User: Which surface of the target does this binder cover? The target is [ribosomal protein bS18]-alanine N-acetyltransferase from Gammaproteobacteria, and the design is an 84-residue minibinder.

Target sequence: MISFRTMTPADLPAVLAIEQHSHPSPWPLRGLEESLAAHRSVVMLDAQMTVLGFAFVQKILDEAHLLDIAIEPTRRGKGYGRQLMQHLLSEAMPADIAHWFLEVRASNSAAIALYSSLGFNEMGLRRNYYRDAQGSEDAVLMAYTV

Starting binder: SKKKKTKKKAKKLLKKYKKKAKKKFKEYYKEQGLKENEDLDEDVDDFIKYLEELIDKLVDNGSDLDEIEDQLDQALVSAPYPPQ

Predicted complex (target, then binder):
């Protein structure tokens, strides 16, 4: 049975582990700590109350901006990313949210396909948005109107 | 107009946020093993441009200076960490 709740500081070791194994340029622990204090957050829990996913969202006026989201890599391919997104879109934010925005690596075709299937539309491209030691990558900008 | 004055006052804050952002970007670059080069300056400038656009949006929506500064502080928190 999957459940959701607001993230707490006690969740950060698990969240950091997921972040480090999920993204090419992982946020450091300090970034997660600061975002926990400043932004809205959710953890996704399995039946054993183990954190299997998380998200951070920033509210700006009637807009929700997805800052970071991940599912534990060994748990992927089971629809958990869709469930977490559906929870965010329907339950996790104030009722006055009218628009959602996100950025995603252009190479992350699985995530782009998921967001498109949920009703997000590609709104543009931000060149060389993501940087790492190997080079840079474009971000696809996507939006959803509630 | 009031909105034009508020935008001008809010944009004066950007010098302060640029200094803070540069510090956070330097720390992030070190933590990620990235070289502190013209890419860092470009990232800081892009972030400040984003803050300018955010100020415009907030003022146009009726936000006062206190609300704007709170939103700038929130944006600064995650500034160097790419959305993903």
């Amino acid at each position: 049975m999957i459940s959701f709740r607001t993230m707490t500081p006690a969740d950060l070791p698990a969240v950091l582990a997921i972040e480090q194994h999920s993204h090419p340029s992982p946020w450091p622990l300090r970034g997660l700590e600061e975002s926990l204090a400043a932004h809205r957050s959710v953890v996704m829990l399995d039946a054993q109350m183990t954190v299997l996913g998380f998200a951070f969202v920033q509210k700006i006026l009637d807009e929700a901006h997805l800052l970071d989201i991940a599912i534990e890599p060994t748990r992927r391919g089971k629809g958990y990313g869709r469930q977490l997104m559906q929870h965010l879109l329907s339950e996790a934010m104030p009722a006055d949210i009218a628009h959602w925005f996100l950025e995603v690596r252009a190479s992350n075709s699985a995530a782009i396909a998921l967001y498109s299937s949920l009703g997000f539309n590609e709104m543009g491209l931000r060149r060389n948005y993501y940087r790492d030691a190997q080079g840079s990558e474009d971000a696809v900008l996507m939006a959803y109107t509630v | 107009s009031k909105k034009k004055k508020t935008k001008k006052k809010a944009k004066k804050l950007l010098k302060k946020y640029k200094k803070k952002a540069k510090k956070k970007f330097k720390e992030y670059y070190k933590e990620q093993g990235l070289k502190e080069n013209e890419d860092l300056d470009e990232d800081v400038d892009d972030f400040i441009k984003y803050l300018e656009e955010l100020i415009d949006k907030l003022v146009d929506n009726g936000s006062d200076l206190d609300e704007i500064e709170d939103q700038l502080d929130q944006a600064l928190v995650s500034a160097p960490y790419p959305p993903q």

Model: It covers the target's loop and helix from H23 to H39, the hairpin around I60 and L61, and the stretch from Y129 to D132. Three binder helices lie across this surface, while the binder's tail reaches toward target L67 and E103. All structures and binding effects described here are computed, not measured.

User: Binder D39, in the second helix, lies against target R131 and forms a salt bridge with it. What does D39M do?

Model: It is predicted to be tolerated, with no real gain, so the starting design remains the running best. Methionine still rests on R131, although that arginine loses its salt bridges to binder positions 39 and 42. These charge pairs seem to contribute little.

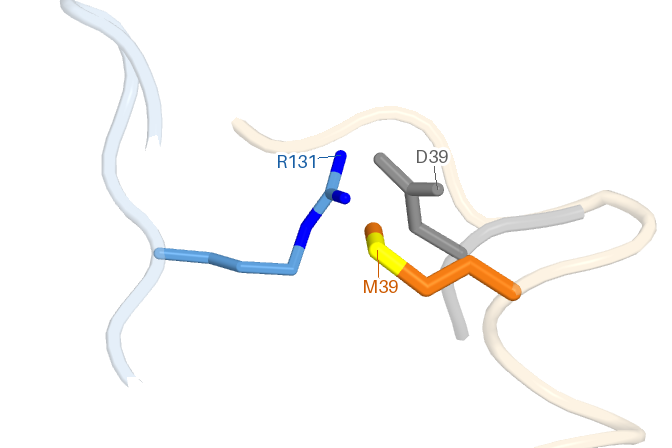
D39M beside target R131, with the old side chain in gray, the new one in orange and the target's residues in blue. Throughout, dashed lines are the polar contacts of just the one model drawn; the description keeps to bonds found in a majority of the models.

User: In the first helix, binder K24 pairs with target E34. How does K24L fare?

Model: The calculation disfavors it, and it is dropped. Leucine finds no lasting contact with the target. The likely cost is the salt bridge, which a nonpolar side chain cannot replace.

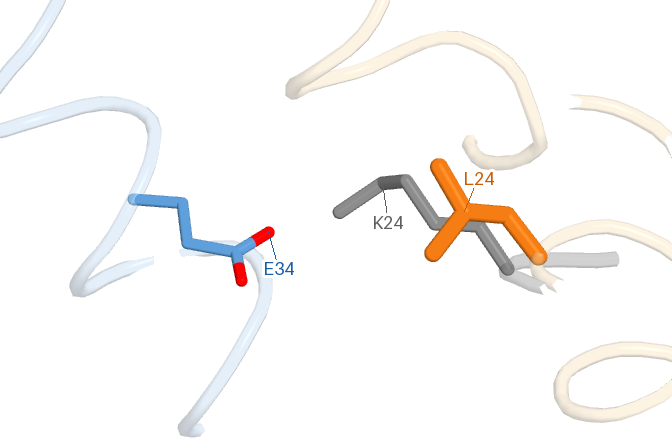
K24L near target E34.

User: What about V77L? This third-helix valine sits against target E34 and A38.

Model: That mutation is predicted to weaken binding, so valine stays. Leucine touches the same residues, and nearby contacts shift: binder S78 replaces Q74 in hydrogen bonding to target H39, and binder E31 loses its salt bridge to target R30. The longer side chain may change how the helix seats.

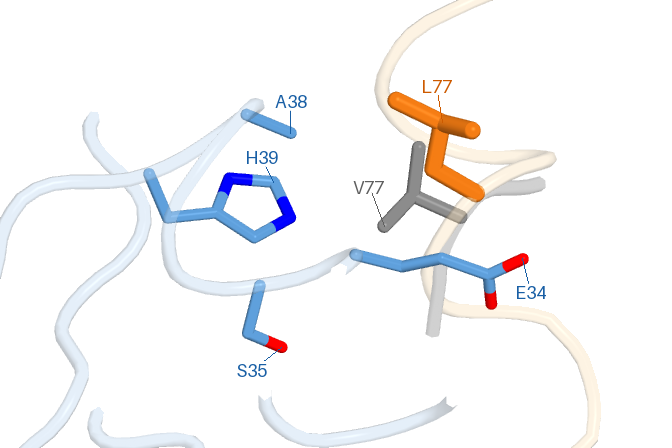
V77L among target E34, S35, A38 and H39.

User: Binder Y81, in the tail, nestles against target W27, P28 and G31. What happens with Y81W?

Model: The mutant is inferior by the score and is set aside. Tryptophan keeps those partners and adds target R30, while binder Q74 again gives way to S78 at target H39. Perhaps the larger ring fits only by displacing its neighbors.

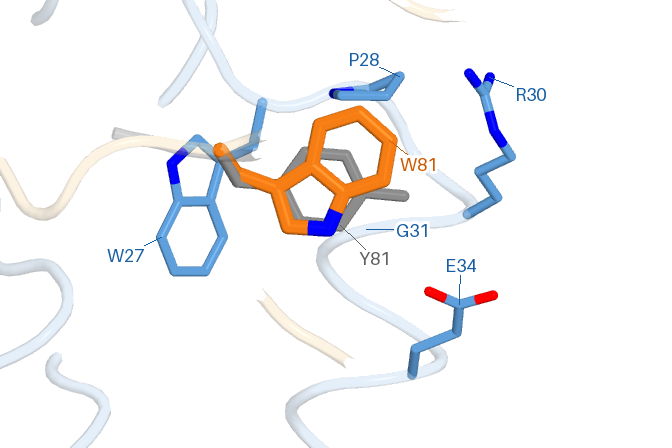
Y81W with target W27, P28, R30, G31 and E34.

User: And K24N, at the lysine that pairs with target E34?

Model: It is expected to reduce affinity, and lysine is retained. Asparagine has no stable partner on the target. Since polar and nonpolar replacements both fall short, lysine's charge and reach are probably what count.

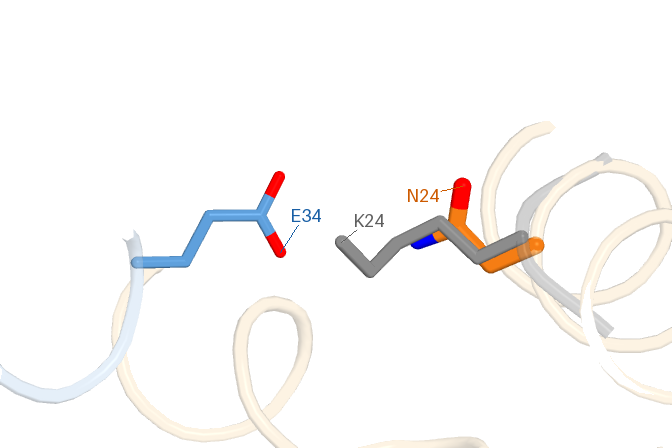
K24N near target E34.

User: Binder E31, in the first helix, touches target P28 and forms a salt bridge with R30. What comes of E31T?

Model: The change is predicted to be neutral and is not adopted. Threonine makes no persistent target contact, which suggests that this glutamate's interactions are dispensable.

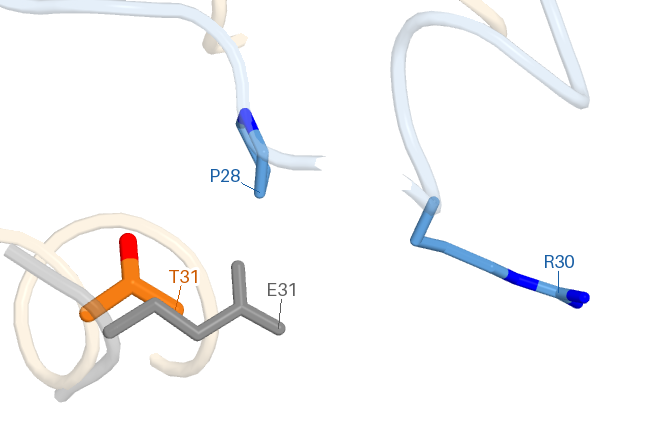
E31T beside target P28 and R30.

User: What if D39F replaces the aspartate paired with target R131?

Model: The calculation neither favors nor disfavors it, leaving the running best unchanged. Phenylalanine lies against R131 without a salt bridge. As with methionine, simple contact with the arginine appears to serve about as well as opposite charge.

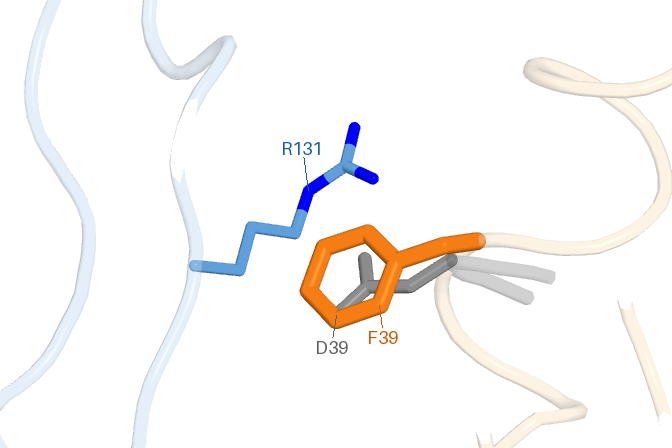
D39F beside target R131.

User: Binder P83, in the tail, contacts target L67, E103 and Y129, with a backbone hydrogen bond to Y130. How does P83S compare?

Model: It is predicted to strengthen binding and becomes the running best. Serine stays against L67 and E103, and its backbone now bonds to Y129 as well as Y130. Binder V77 also meets target H39. Proline has no backbone NH and restricts the chain, so replacing it plausibly lets the tail pair better with the target's strand.

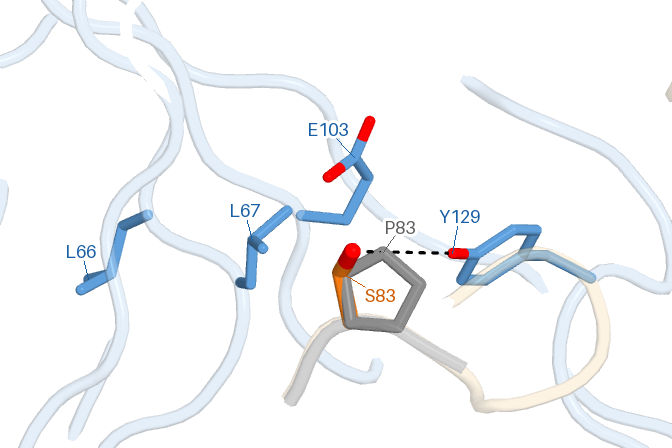
P83S among target L66, L67, E103 and Y129.

User: On that background, what do Y50I and Q74M do together? Binder Y50, in the second helix, grazes target I60, and Q74, in the third, bonds through its backbone to target H39.

Model: The pair is predicted to be tolerated without benefit, and neither is kept. Isoleucine only brushes target R126, methionine preserves the backbone bond, and binder V77 parts from H39. A bond made by the main chain can plausibly survive many side-chain swaps.

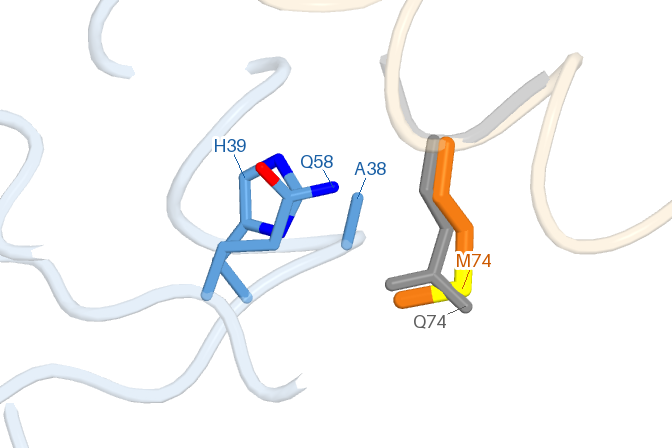
Q74M with target A38, H39 and Q58.

User: Binder Y28, in the first helix, rests on target P28, while S78, in the third, only skims target W27, H39 and L67. What about Y28W with S78V?

Model: This mutant is expected to enhance affinity, and both mutations join P83S in the running best. Tryptophan spreads across target S25, P26 and P28, and valine settles against W27 and H39. Binder Q32 switches its hydrogen bond from target P26 to S25, and binder Q71 bonds to the backbone of target K59. Fuller nonpolar contact with the target's rings is a likely reason, though neither mutation can be credited alone.

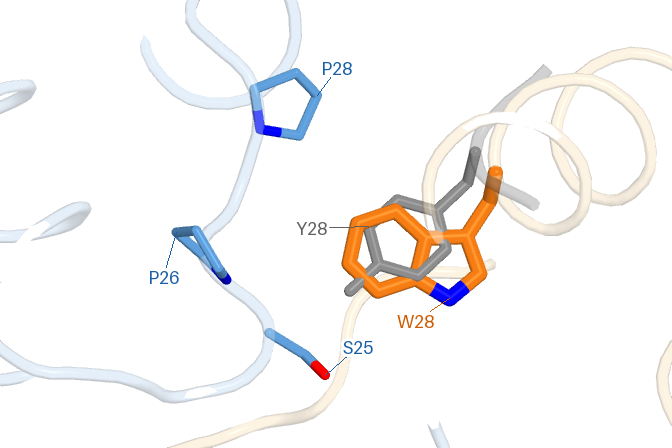
Y28W beside target S25, P26 and P28.

User: How do Q32D and A75K fare? Binder Q32 has that bond to target S25, and A75, in the third helix, hardly reaches target Q58.

Model: They are strongly disfavored by the calculation and are discarded. Lysine leans on Q58, but aspartate holds no steady contact. Binder W28 loses target P26, and binder S83 loses target L67 and E103. Loosening at both the loop and the tail may explain the drop, but either mutation could be responsible.

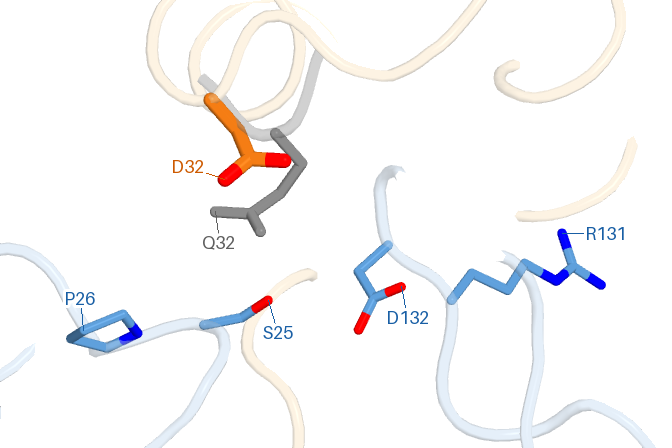
Q32D with target S25, P26, R131 and D132.

User: Binder N61, in the second helix, touches target L61, and binder Y81 covers target W27, P28 and G31. What follows from N61Q plus Y81D?

Model: Binding is predicted to weaken greatly, so the running best stands. Glutamine still touches L61, but aspartate keeps only W27, and binder W28 and Q32 lose their hold on target S25. Putting a small charged group where a ring lay is the likelier cause, although the pair does not isolate it.

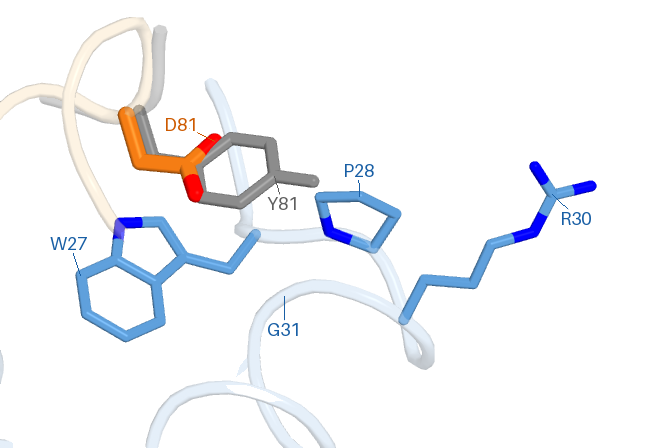
Y81D with target W27, P28, R30 and G31.

User: Binder V77 now lies against target E34, S35 and H39. What does V77N do?

Model: It is predicted to be severely damaging and is rejected. Asparagine retains only E34, binder V78 loses target H39, and binder Q71 loses its bond to target K59. Asparagine is close to valine in size, so this spot seems to need valine's nonpolar character and shape.

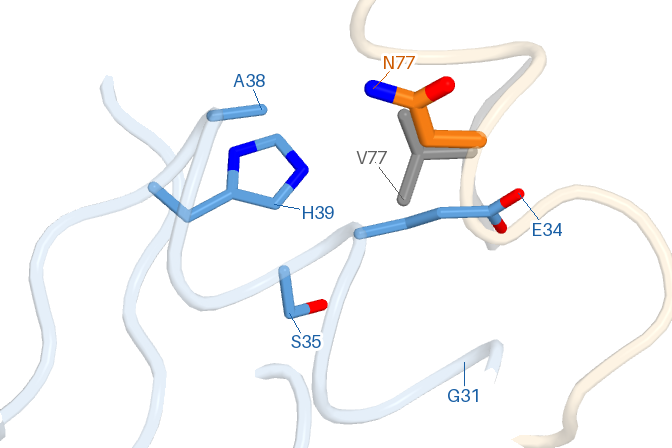
V77N among target G31, E34, S35, A38 and H39.

User: And Y50E, at the tyrosine that grazes target I60?

Model: Expected affinity is about the same, and tyrosine stays. Glutamate forms a salt bridge with target R126. At the interface's edge, water may compete well enough to leave that pairing with little net value.

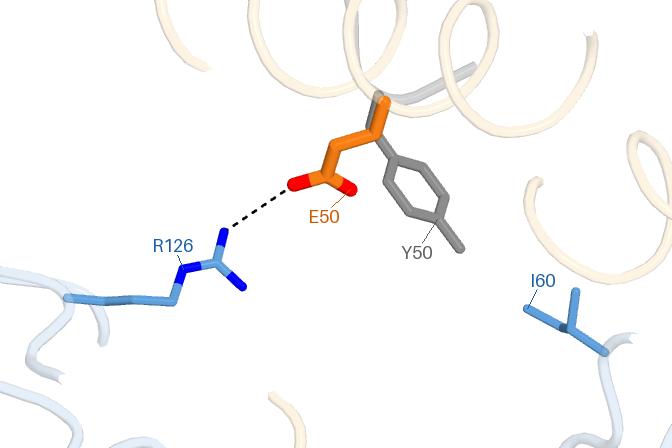
Y50E near target I60 and R126.

User: What about E31D with S83A? Binder E31 pairs with target R30, while binder S83 touches target L67 and E103 and bonds through its backbone to Y129 and Y130.

Model: Together they are predicted to be tolerated, without displacing the running best. Aspartate gives up the salt bridge and only brushes target P28, whereas alanine keeps all of serine's contacts. That supports the idea that P83S helps through its backbone more than its hydroxyl.

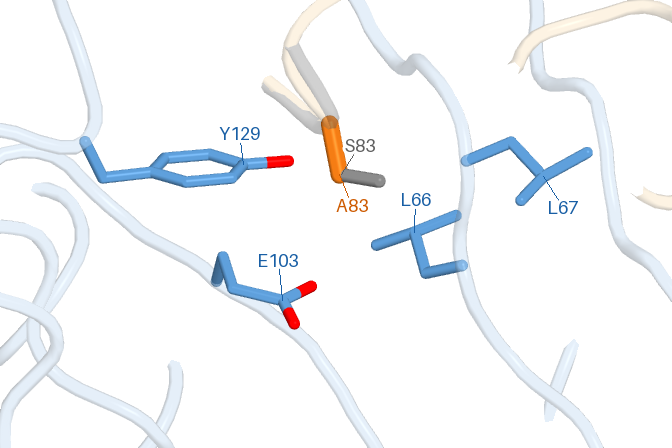
S83A among target L66, L67, E103 and Y129.

User: Binder Q74 rests on target H39 and makes a backbone bond to it. How does Q74R compare?

Model: It is level with the running best by the score and is not carried forward. Arginine keeps the backbone bond, touches target A38 and bonds to that residue's backbone. Binder V77 and V78 slip off target H39 and meet A38 and L67 respectively, so gains and losses may cancel.

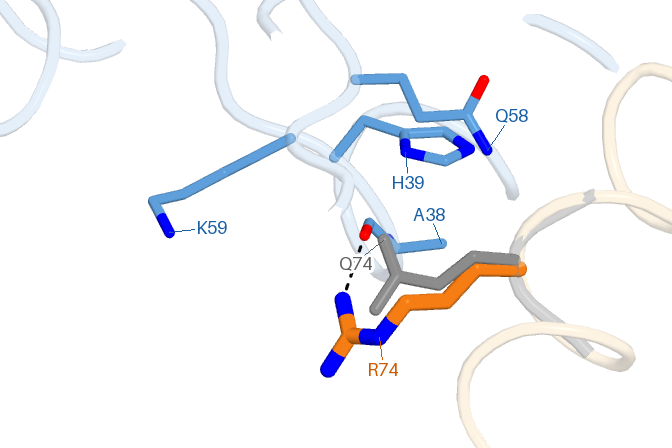
Q74R with target A38, H39, Q58 and K59.

User: What if that same glutamine against target H39 is shortened, in Q74S?

Model: Little change in binding is predicted, so glutamine remains. Serine keeps the backbone bond and adds hydrogen bonds to target H39 and Q58, with no evident reward. The backbone bond persists with methionine, arginine and serine, which may explain this position's tolerance.

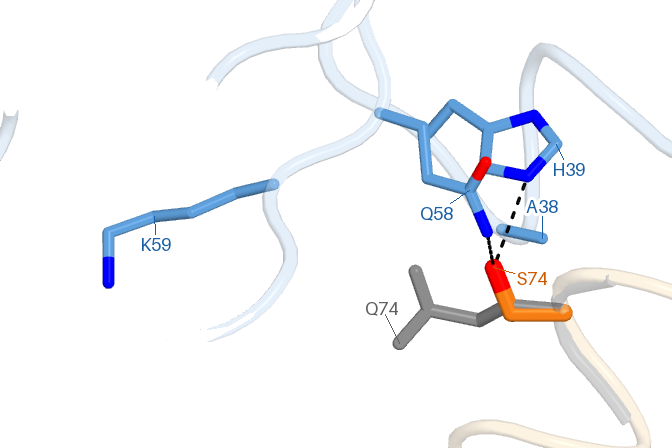
Q74S with target A38, H39, Q58 and K59.

User: How about N61V with V77I? Binder N61 contacts target L61, and binder V77 contacts target E34, S35 and H39.

Model: The combination is expected to reduce affinity and is dropped. The new valine still meets L61, but isoleucine loses S35, and binder L54 comes away from target I60. Extra bulk at position 77 would fit the V77L result, though N61V may contribute.

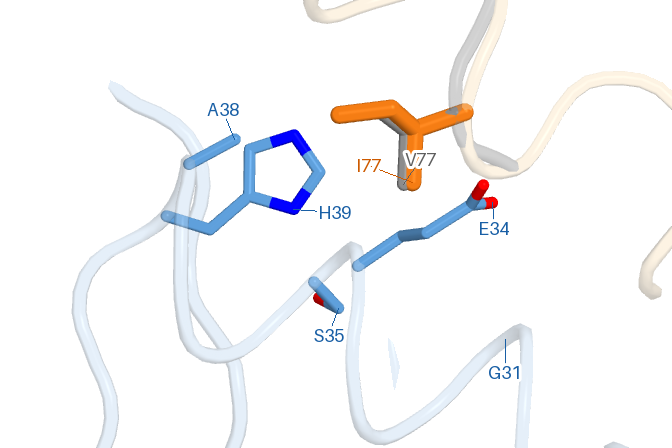
V77I among target G31, E34, S35, A38 and H39.

User: Binder L54, in the second helix, sits on target I60, and binder Y81 on target W27, P28 and G31. What do L54E and Y81I do?

Model: This mutant is far inferior by the score and is not kept. Glutamate trades a nonpolar contact for a place near the like-charged target E63, and isoleucine misses G31. Binder W28 also loses target P26, and binder K57 loses target L61. Repulsion and the missing ring could both matter, in unknown proportions.

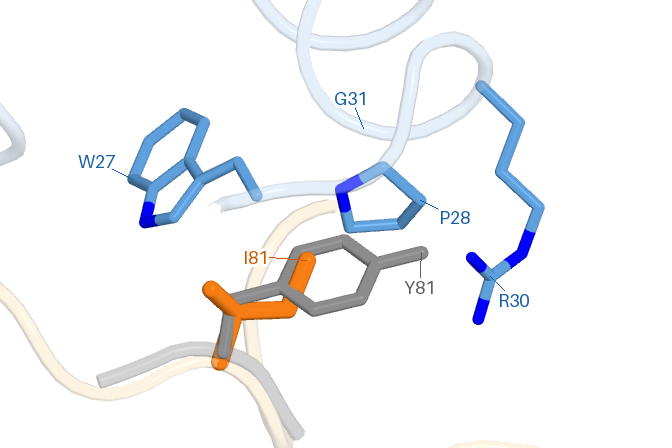
Y81I with target W27, P28, R30 and G31.

User: Which design comes out best overall?

Model: The one carrying Y28W, S78V and P83S. The calculation strongly favors it over the start, and its interface is modelled with confidence.

Final binder: SKKKKTKKKAKKLLKKYKKKAKKKFKEWYKEQGLKENEDLDEDVDDFIKYLEELIDKLVDNGSDLDEIEDQLDQALVVAPYPSQ

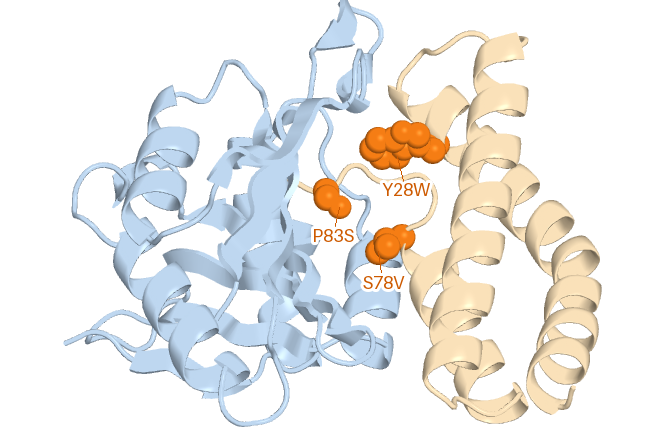
The whole final complex, with the target in pale blue, the binder in pale orange and the side chains that differ from the start as orange spheres.

User: What does this target want from a binder?

Model: The predictions favor well-fitted nonpolar contact along the target from S25 to H39. On the binder, that means tryptophan at 28 together with valine at 78, valine at 77 and tyrosine at 81. They also favor a small residue with a free backbone NH at 83, beside target Y129 and Y130, and lysine at 24, opposite target E34. Binder Q32 and L54 look worth keeping, though that evidence comes only from paired mutations.

The predictions argue against larger or polar residues at binder position 77, replacing the tyrosine at 81, removing the charge at 24, and probably placing an acid near target E63. Binder positions 31, 39, 50 and 74 accept varied side chains, and the new salt bridge at 50 and extra hydrogen bonds at 74 bring no predicted gain.